Designing a minibinder against coenzyme PQQ synthesis D

The starting design was a minibinder of 94 residues, modelled against coenzyme PQQ synthesis D from Herpetosiphon. It draped its opening loop over the target's helices, paired its first strand with a target strand, and rested a helix and further strands against the target's sheet.

The target sequence: MNEHAPQRFVRDPAIVTRSIGSETVLVPVRPNTAALNAIFALNETAALVWQALATPQSLAELIDLVCAEYDVEPRAAQADLIPLLESMLEAAVIQEVA

The starting binder: RRPLPDDDGYRFVLTRLEFEYRPENGEASEEESREAFRLFVELLANPAVDLSMSRERIDGRNYRNIRARIPKPDGSGRFDPEPDSTEDAWVLVQ

The two are predicted to dock like this:
């Protein structure tokens, strides 16, 4: 396994997106035991990133997206995006691809 | 370009929500909770179902109460009236 390969990220296809009122909610739809009793919510800024991850995106592409939408510098966007991507990987709502 | 939302420093946040099934007349068994979660996931995954949410903060915990309206099968775009919600609730807890 090449742990230094370039990283792109994409939504896990088993995750459904629902807008409920003003909330963006991520729903794992595979049949699961009660041990997977978790659903996820995204705030507005995280939802922008999630929308882009419908197709594979690198960190650099996500930085560009965030800087195009928000008045934020690229280094600051990077500092925000890395923890978000780590959280999404930990939650298994996104996956790494080549 | 918009300014980043000033939400007490909460930018780019994914929040884990725990599902609780709260029957009005008692506590749910583990089996009842698993079945309630399964049905809830099916309902959430169905784009034809109209969902609404109300938020509460009780004893420092944030709750989201989910209500569902199911469109009539006749294709009219109308919904069955929401059942009386005082019996059971579907709750997501932060």
């Amino acid at each position: 396994m090449n742990e230094h390969a370039p990283q792109r990220f994409v939504r896990d296809p088993a995750i459904v997106t629902r807008s409920i009122g003003s909330e963006t909610v991520l729903v794992p739809v595979r049949p699961n035991t009660a041990a997977l009793n978790a659903i996820f919510a995204l705030n507005e800024t995280a939802a922008l990133v999630w929308q882009a991850l419908a197709t594979p995106q690198s960190l650099a592409e996500l930085i560009d997206l965030v800087c195009a939408e928000y008045d934020v510098e690229p280094r600051a966007a990077q500092a925000d995006l890395i923890p978000l991507l780590e959280s999404m990987l930990e939650a298994a709502v996104i996956q790494e691809v080549a | 370009r918009r300014p980043l939302p000033d939400d007490d420093g909460y930018r780019f946040v994914l929040t884990r929500l725990e599902f609780e099934y709260r029957p009005e007349n008692g506590e749910a068994s583990e089996e009842e909770s698993r079945e309630a979660f399964r049905l809830f996931v099916e309902l959430l995954a169905n784009p034809a179902v109209d969902l609404s949410m109300s938020r509460e903060r009780i004893d420092g915990r944030n709750y989201r109460n989910i209500r569902a309206r199911i469109p009539k099968p006749d294709g009219s775009g109308r919904f069955d009236p929401e059942p009386d919600s005082t019996e059971d609730a579907w709750v997501l807890v932060q």

Every structure and binding outcome here was predicted by computation rather than measured.

In the binder's opening loop, R1, R2 and R11 formed salt bridges, L4 lay against target Y70 and V72, and F12 nestled among target T45, V49, V66, D80 and L84. On the first strand, binder L14 met target F40, L42 and M88. Farther along, the backbones of binder L44, N46 and V49 made hydrogen bonds to target R18. Each candidate changed the binder that was best at the time, which we will call the current lead.

The first candidate carried N46K, and its predicted classification was affinity-neutral. The binder's asparagine had bonded to target R18 through its backbone, and lysine did the same. A main-chain bond can survive a change of side chain, which may explain the tolerance. The starting design remained the current lead.

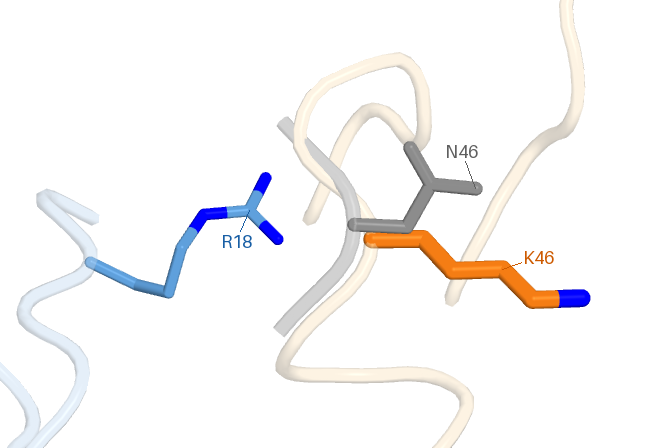
N46K beside target R18, with the old side chain in gray, the new one in orange and the target's residues in blue. These views use one predicted model apiece and draw its polar contacts as dashes; the text goes by what most predictions agree on, which may be fewer bonds.

R2Y, by the prediction, may have left the binder about as potent at binding as the current lead. Arginine had made salt bridges with target E44 and E69 and backbone bonds with E69 and D71. Tyrosine gave those up, lying against target Y70, V72 and D80 and hydrogen bonding to D80. One set of contacts seems to have paid for the other, and the change was not kept.

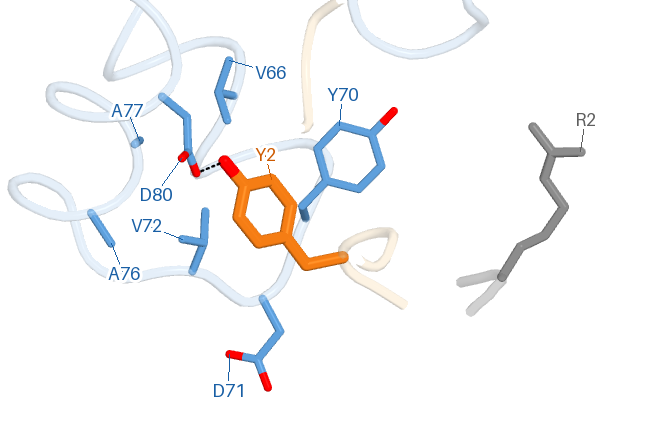
R2Y near target Y70, D71, V72 and D80, with the old binder laid onto the new pose.

F37I+A45F was flagged as probably indistinguishable from the current lead in predicted binding. In the binder's helix, position 37 traded target N37 and I39 for L36, while the new ring at 45 settled against target V16 and V29, which alanine had only grazed. A loss and a gain may have cancelled, or both may have mattered little. Neither change went forward.

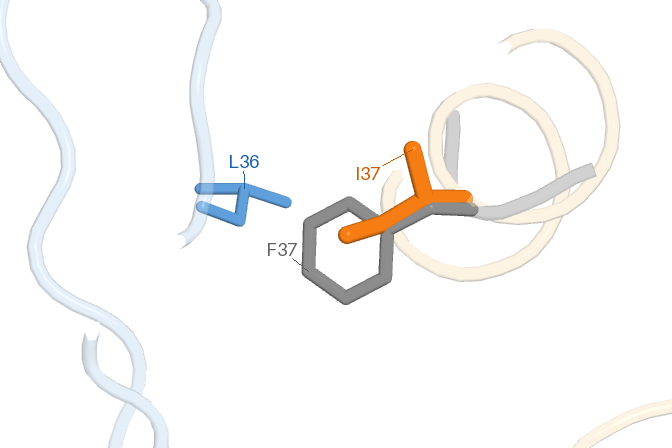
F37I beside target L36, with the old binder laid onto the new pose.

With A45Q, the modelled complex was likely tighter than with the current lead. Glutamine reached far enough to rest on target V16. Elsewhere, binder F19 gained contact with target I39, binder F37 with target V27, and the backbone of binder L43 with target R18, though F19 lost its backbone bond to target N37. Since phenylalanine had also reached V16, the benefit may have come from this wider resettling. A45Q became part of the current lead.

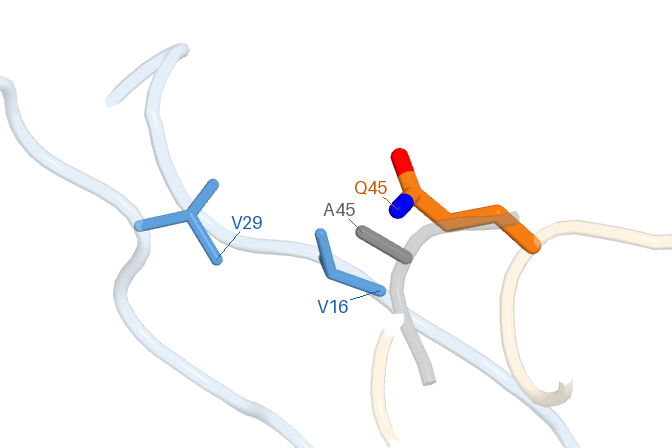
A45Q with target V16 and V29.

Next came P83Y, computed to be affinity-neutral. This binder loop position made no lasting contact with the target as either proline or tyrosine, so the aromatic ring apparently had nothing to engage. The current lead stayed as it was.

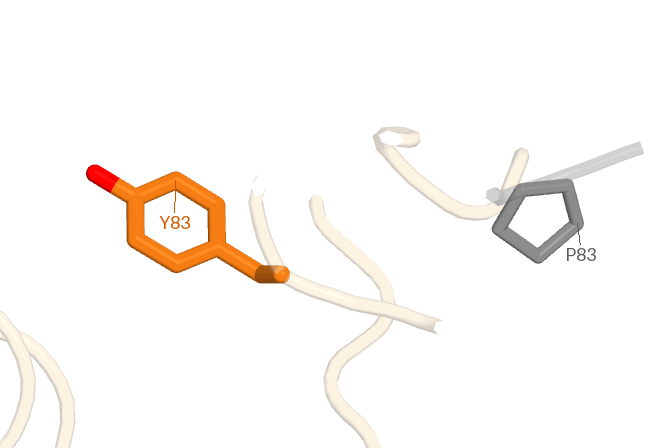
P83Y, with the old binder laid onto the new pose and no target residue near enough to draw.

V49E+L51Y may have rendered the binder far less potent at binding than the current lead, according to the prediction. Binder position 49 lost its backbone bond to target R18, and position 51, which had touched target R18 and I20, kept only I20. The bond from binder L43 to R18 went too. One might expect glutamate to pair with that arginine, but it found no steady partner. Disruption around R18 is a plausible cause, though the two changes were not separated, and both were dropped.

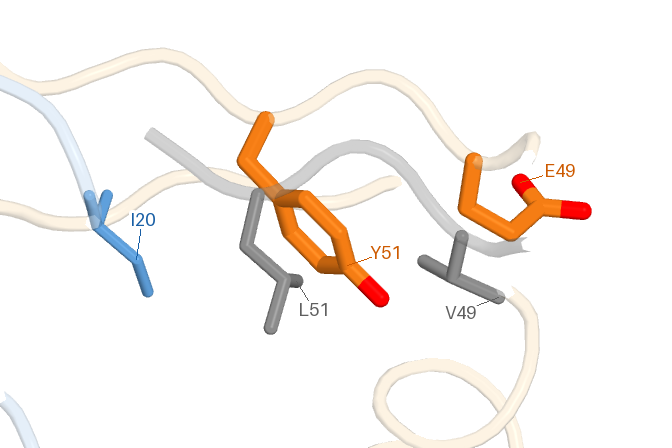
V49E+L51Y with target I20, the old binder laid onto the new pose.

N46D was flagged as probably no different from the current lead in computed affinity. Aspartate kept the backbone bond to target R18, as asparagine and lysine had. Binder position 46 had now accepted either charge, suggesting that its main chain did the work. Asparagine was retained.

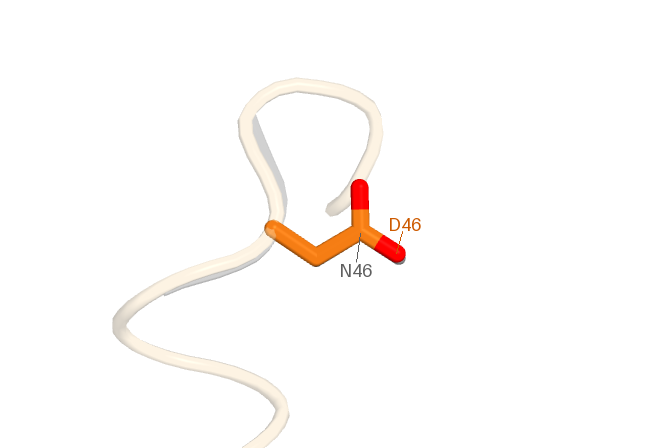
N46D, with no target residue near enough to draw.

The complex bearing L44H+I66V was predicted to be far looser than with the current lead. Binder L44 had lain against target V16 and R18; histidine kept the backbone bond to R18 but exchanged V16 for V27. On the binder's third strand, the shorter valine at 66 scarcely reached target I20, where isoleucine had rested. A polar ring among nonpolar neighbours, a missing methyl group, or both could have spoiled the fit. The pair was set aside.

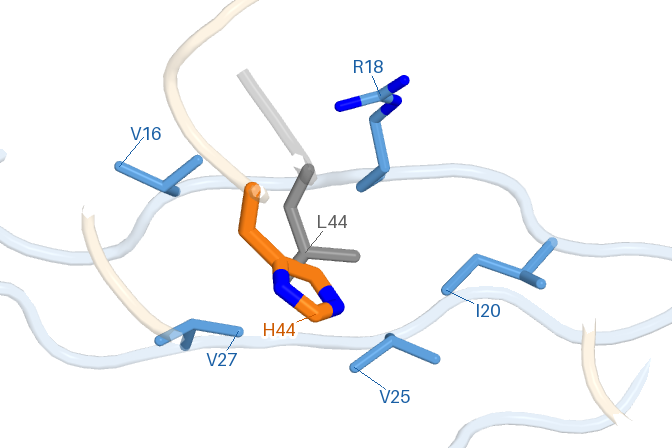
L44H among target V16, R18, I20, V25 and V27.

For L4S, the predicted classification was affinity-reducing. Leucine had covered target Y70 and V72, whereas the small, polar serine held on to nothing. Binder Y10 moved onto those same target residues, but apparently could not make up for the lost hydrophobic anchor. The current lead kept its leucine.

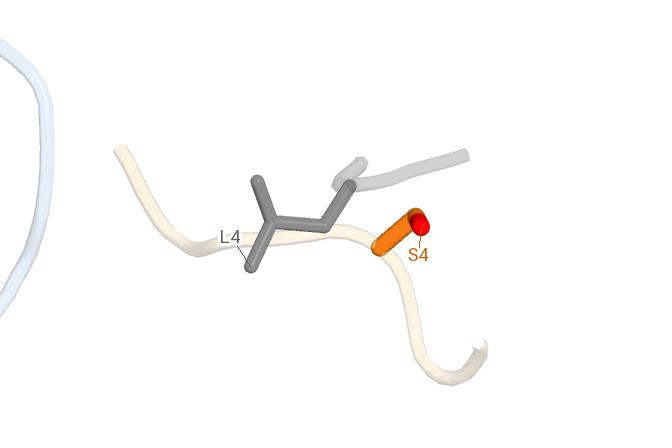
L4S, with the old binder laid onto the new pose and no target residue within drawing distance.

Y10N+V13N may have left predicted binding about as strong as in the current lead. Binder position 10 lost its backbone bond to target N43, while asparagine at 13 preserved all of valine's contacts with that residue. The bonds at 13 involved the backbone, which probably made the side chain replaceable. Neither change was adopted.

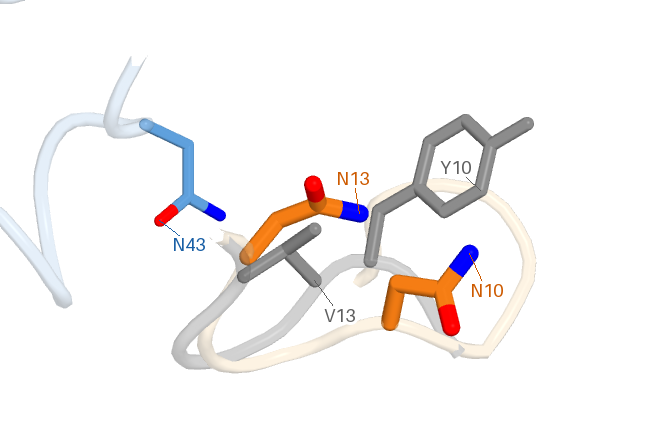
Y10N+V13N around target N43.

V41I was flagged as probably matching the current lead in modelled affinity. Valine in the binder's helix had only brushed target V16, V27 and V29. The larger isoleucine made firm contact with V27, but binder F37 lost its own contact there, so one side chain may simply have replaced another. Valine stayed.

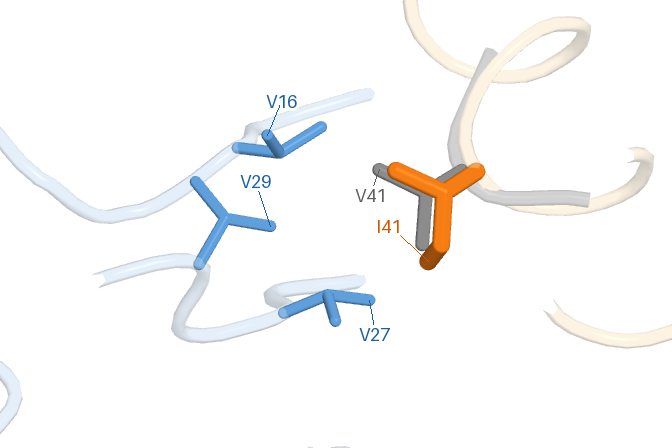
V41I facing target V16, V27 and V29.

With G9R+E87F, the computed complex was likely tighter than with the current lead. Neither binder position, 9 in the opening loop or 87 on the fourth strand, touched the target steadily before or after, so direct contacts do not explain the result. Elsewhere, binder L14 reached target S87, binder M53 reached target V25, and binder F19 recovered its backbone bond to target N37, while binder P5 and L43 lost contacts. The effect may have been indirect, and neither change can be credited alone. Both joined A45Q in the current lead.

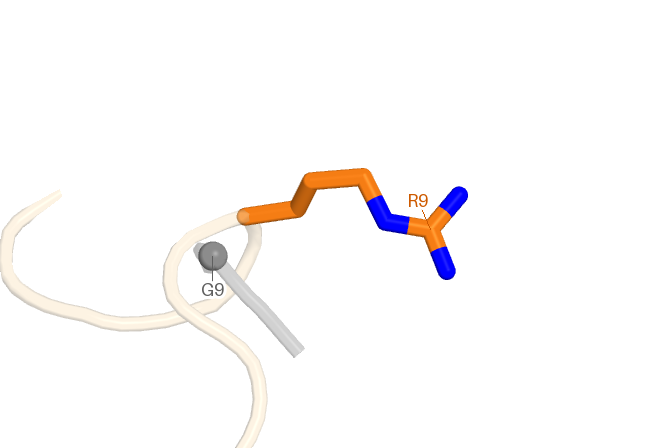
G9R, with no target residue close enough to show.

E18F was classed as affinity-neutral in the prediction. On the binder's first strand, glutamate had barely reached target N37, and phenylalanine lay against it. A ring on a polar loop residue probably buries little hydrophobic surface, which could be why the added contact brought no advantage. It was not carried forward.

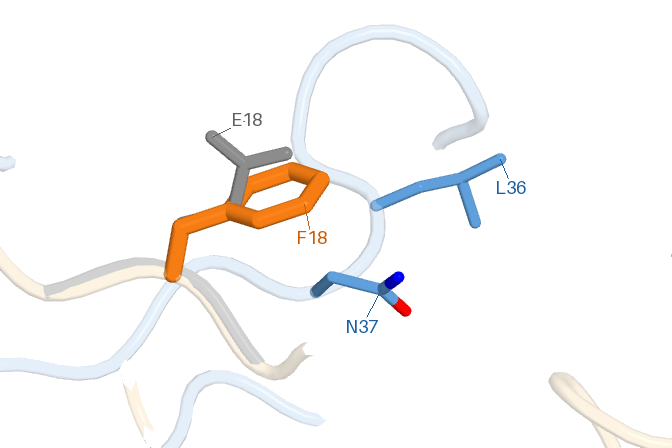
E18F beside target L36 and N37.

L14F+P83Y may have made the binder less potent at binding than the current lead, as modelled. Phenylalanine at 14 kept leucine's contacts with target F40, L42, S87 and M88 and added A91 and V93. However, binder F12 lost its backbone bond to target T45, and binder R11 bonded there instead. Binder position 83 still had no steady contact, and P83Y had been neutral earlier, so suspicion fell on the larger ring at 14. Both changes were discarded.

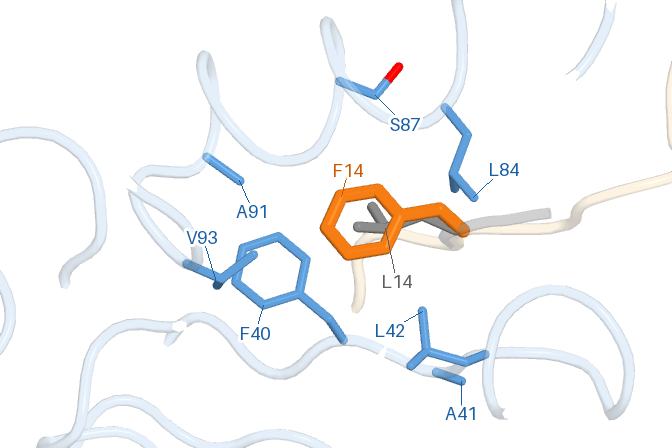
L14F among target F40, L42, S87, A91 and V93.

R22K was flagged as probably indistinguishable from the current lead in expected affinity. The change preserved a positive charge in a binder loop, where neither side chain made lasting contact with the target. Arginine remained.

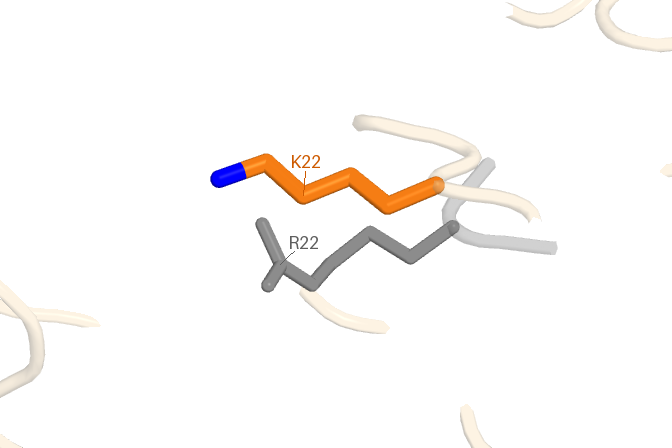
R22K, with no target residue within drawing distance.

The complex with L14F+N46D was predicted to be looser than with the current lead. Aspartate kept the backbone bond to target R18, while phenylalanine again reached target A91 and V93, and again the bond to target T45 passed from binder F12 to R11. L14F was never tried alone, but it had now fared worse with two different partners, each neutral on an earlier lead. Its bulk probably displaced the neighbouring loop, and this pair was also left behind.

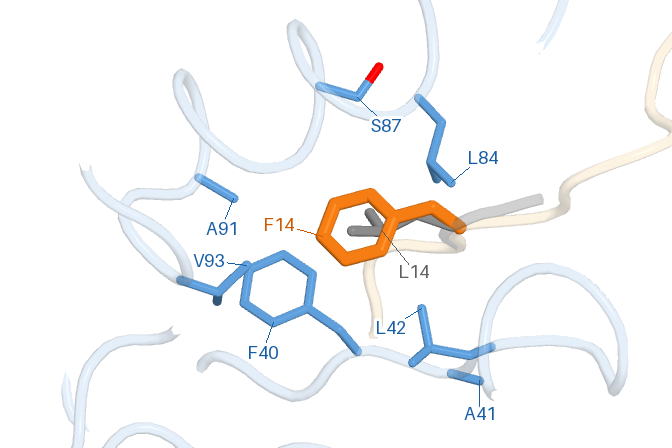
L14F with target F40, A41, L42, L84, S87, A91 and V93.

For R1K, the computed classification was affinity-neutral. At the binder's tip, lysine kept the hydrogen bond to the backbone of target C67 and still touched A68, Y70 and D71. It lost the salt bridge to D71 and the contact with E69, which suggests that neither was essential. The current lead was unchanged.

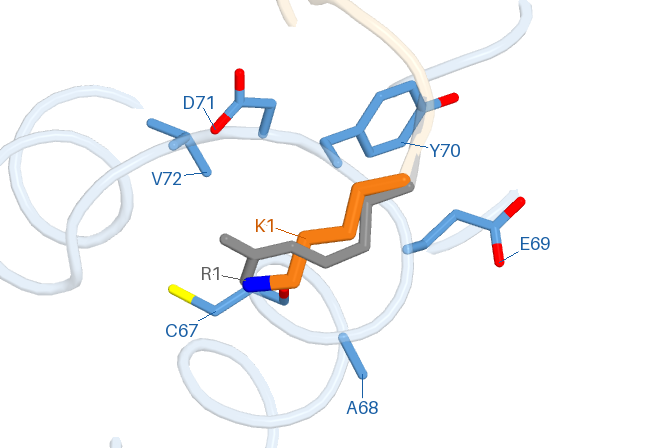
R1K alongside target residues C67 through V72.

F12Y may have weakened predicted binding relative to the current lead. Tyrosine touched the same target residues as phenylalanine and added L81, but lost the backbone bond to target T45. A hydroxyl is costly to bury without a partner, and among target V49, V66 and L84 it may have forced the residue to shift. Phenylalanine was kept.

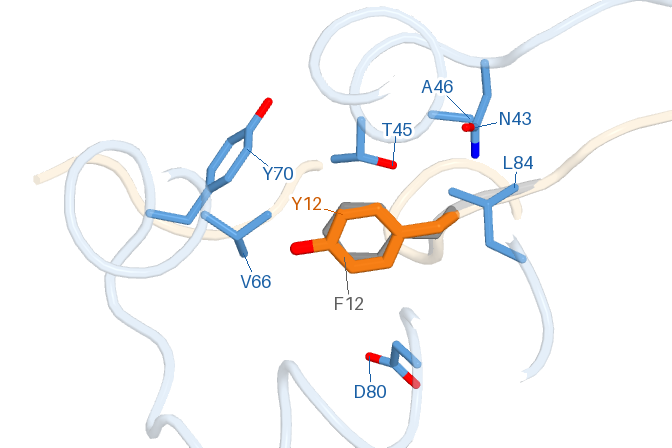
F12Y among target T45, V66, Y70, D80 and L84.

The best design overall was therefore G9R+A45Q+E87F. It was predicted to bind far better than the starting design, and its interface was modelled with confidence.

Its sequence: RRPLPDDDRYRFVLTRLEFEYRPENGEASEEESREAFRLFVELLQNPAVDLSMSRERIDGRNYRNIRARIPKPDGSGRFDPEPDSTFDAWVLVQ

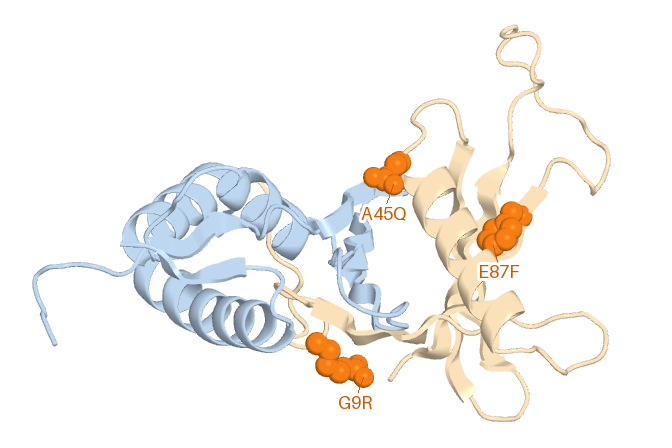
The whole final complex, with the target in pale blue, the binder in pale orange and the side chains of G9R+A45Q+E87F as orange spheres.

So what does this target want from a binder? The predictions favored hydrophobic anchors of the proper size: leucine at binder position 4 against target Y70 and V72, phenylalanine at 12 among target V49, V66 and L84, and leucine at 14 against target F40, L42 and M88. On the target's sheet, they favored keeping binder L44, V49, L51 and I66 around target V16, R18 and I20, although these were tested only in pairs. They also preferred glutamine to alanine at binder position 45 and, for unclear reasons, R9 together with F87.

Backbone bonds carried much of the remaining interface, along target N37, I39, A41, N43 and T45 and around target R18, and binder positions 13 and 46 accepted other side chains while keeping theirs. Binder arginines paired with target E23, E44, E69, D71 and D80, though those at positions 1 and 2 were replaceable. The predictions argued against shrinking the hydrophobic anchors or making them polar, and against extra bulk at binder positions 12 and 14, where touching more of the target came with losing the bond from position 12 to target T45.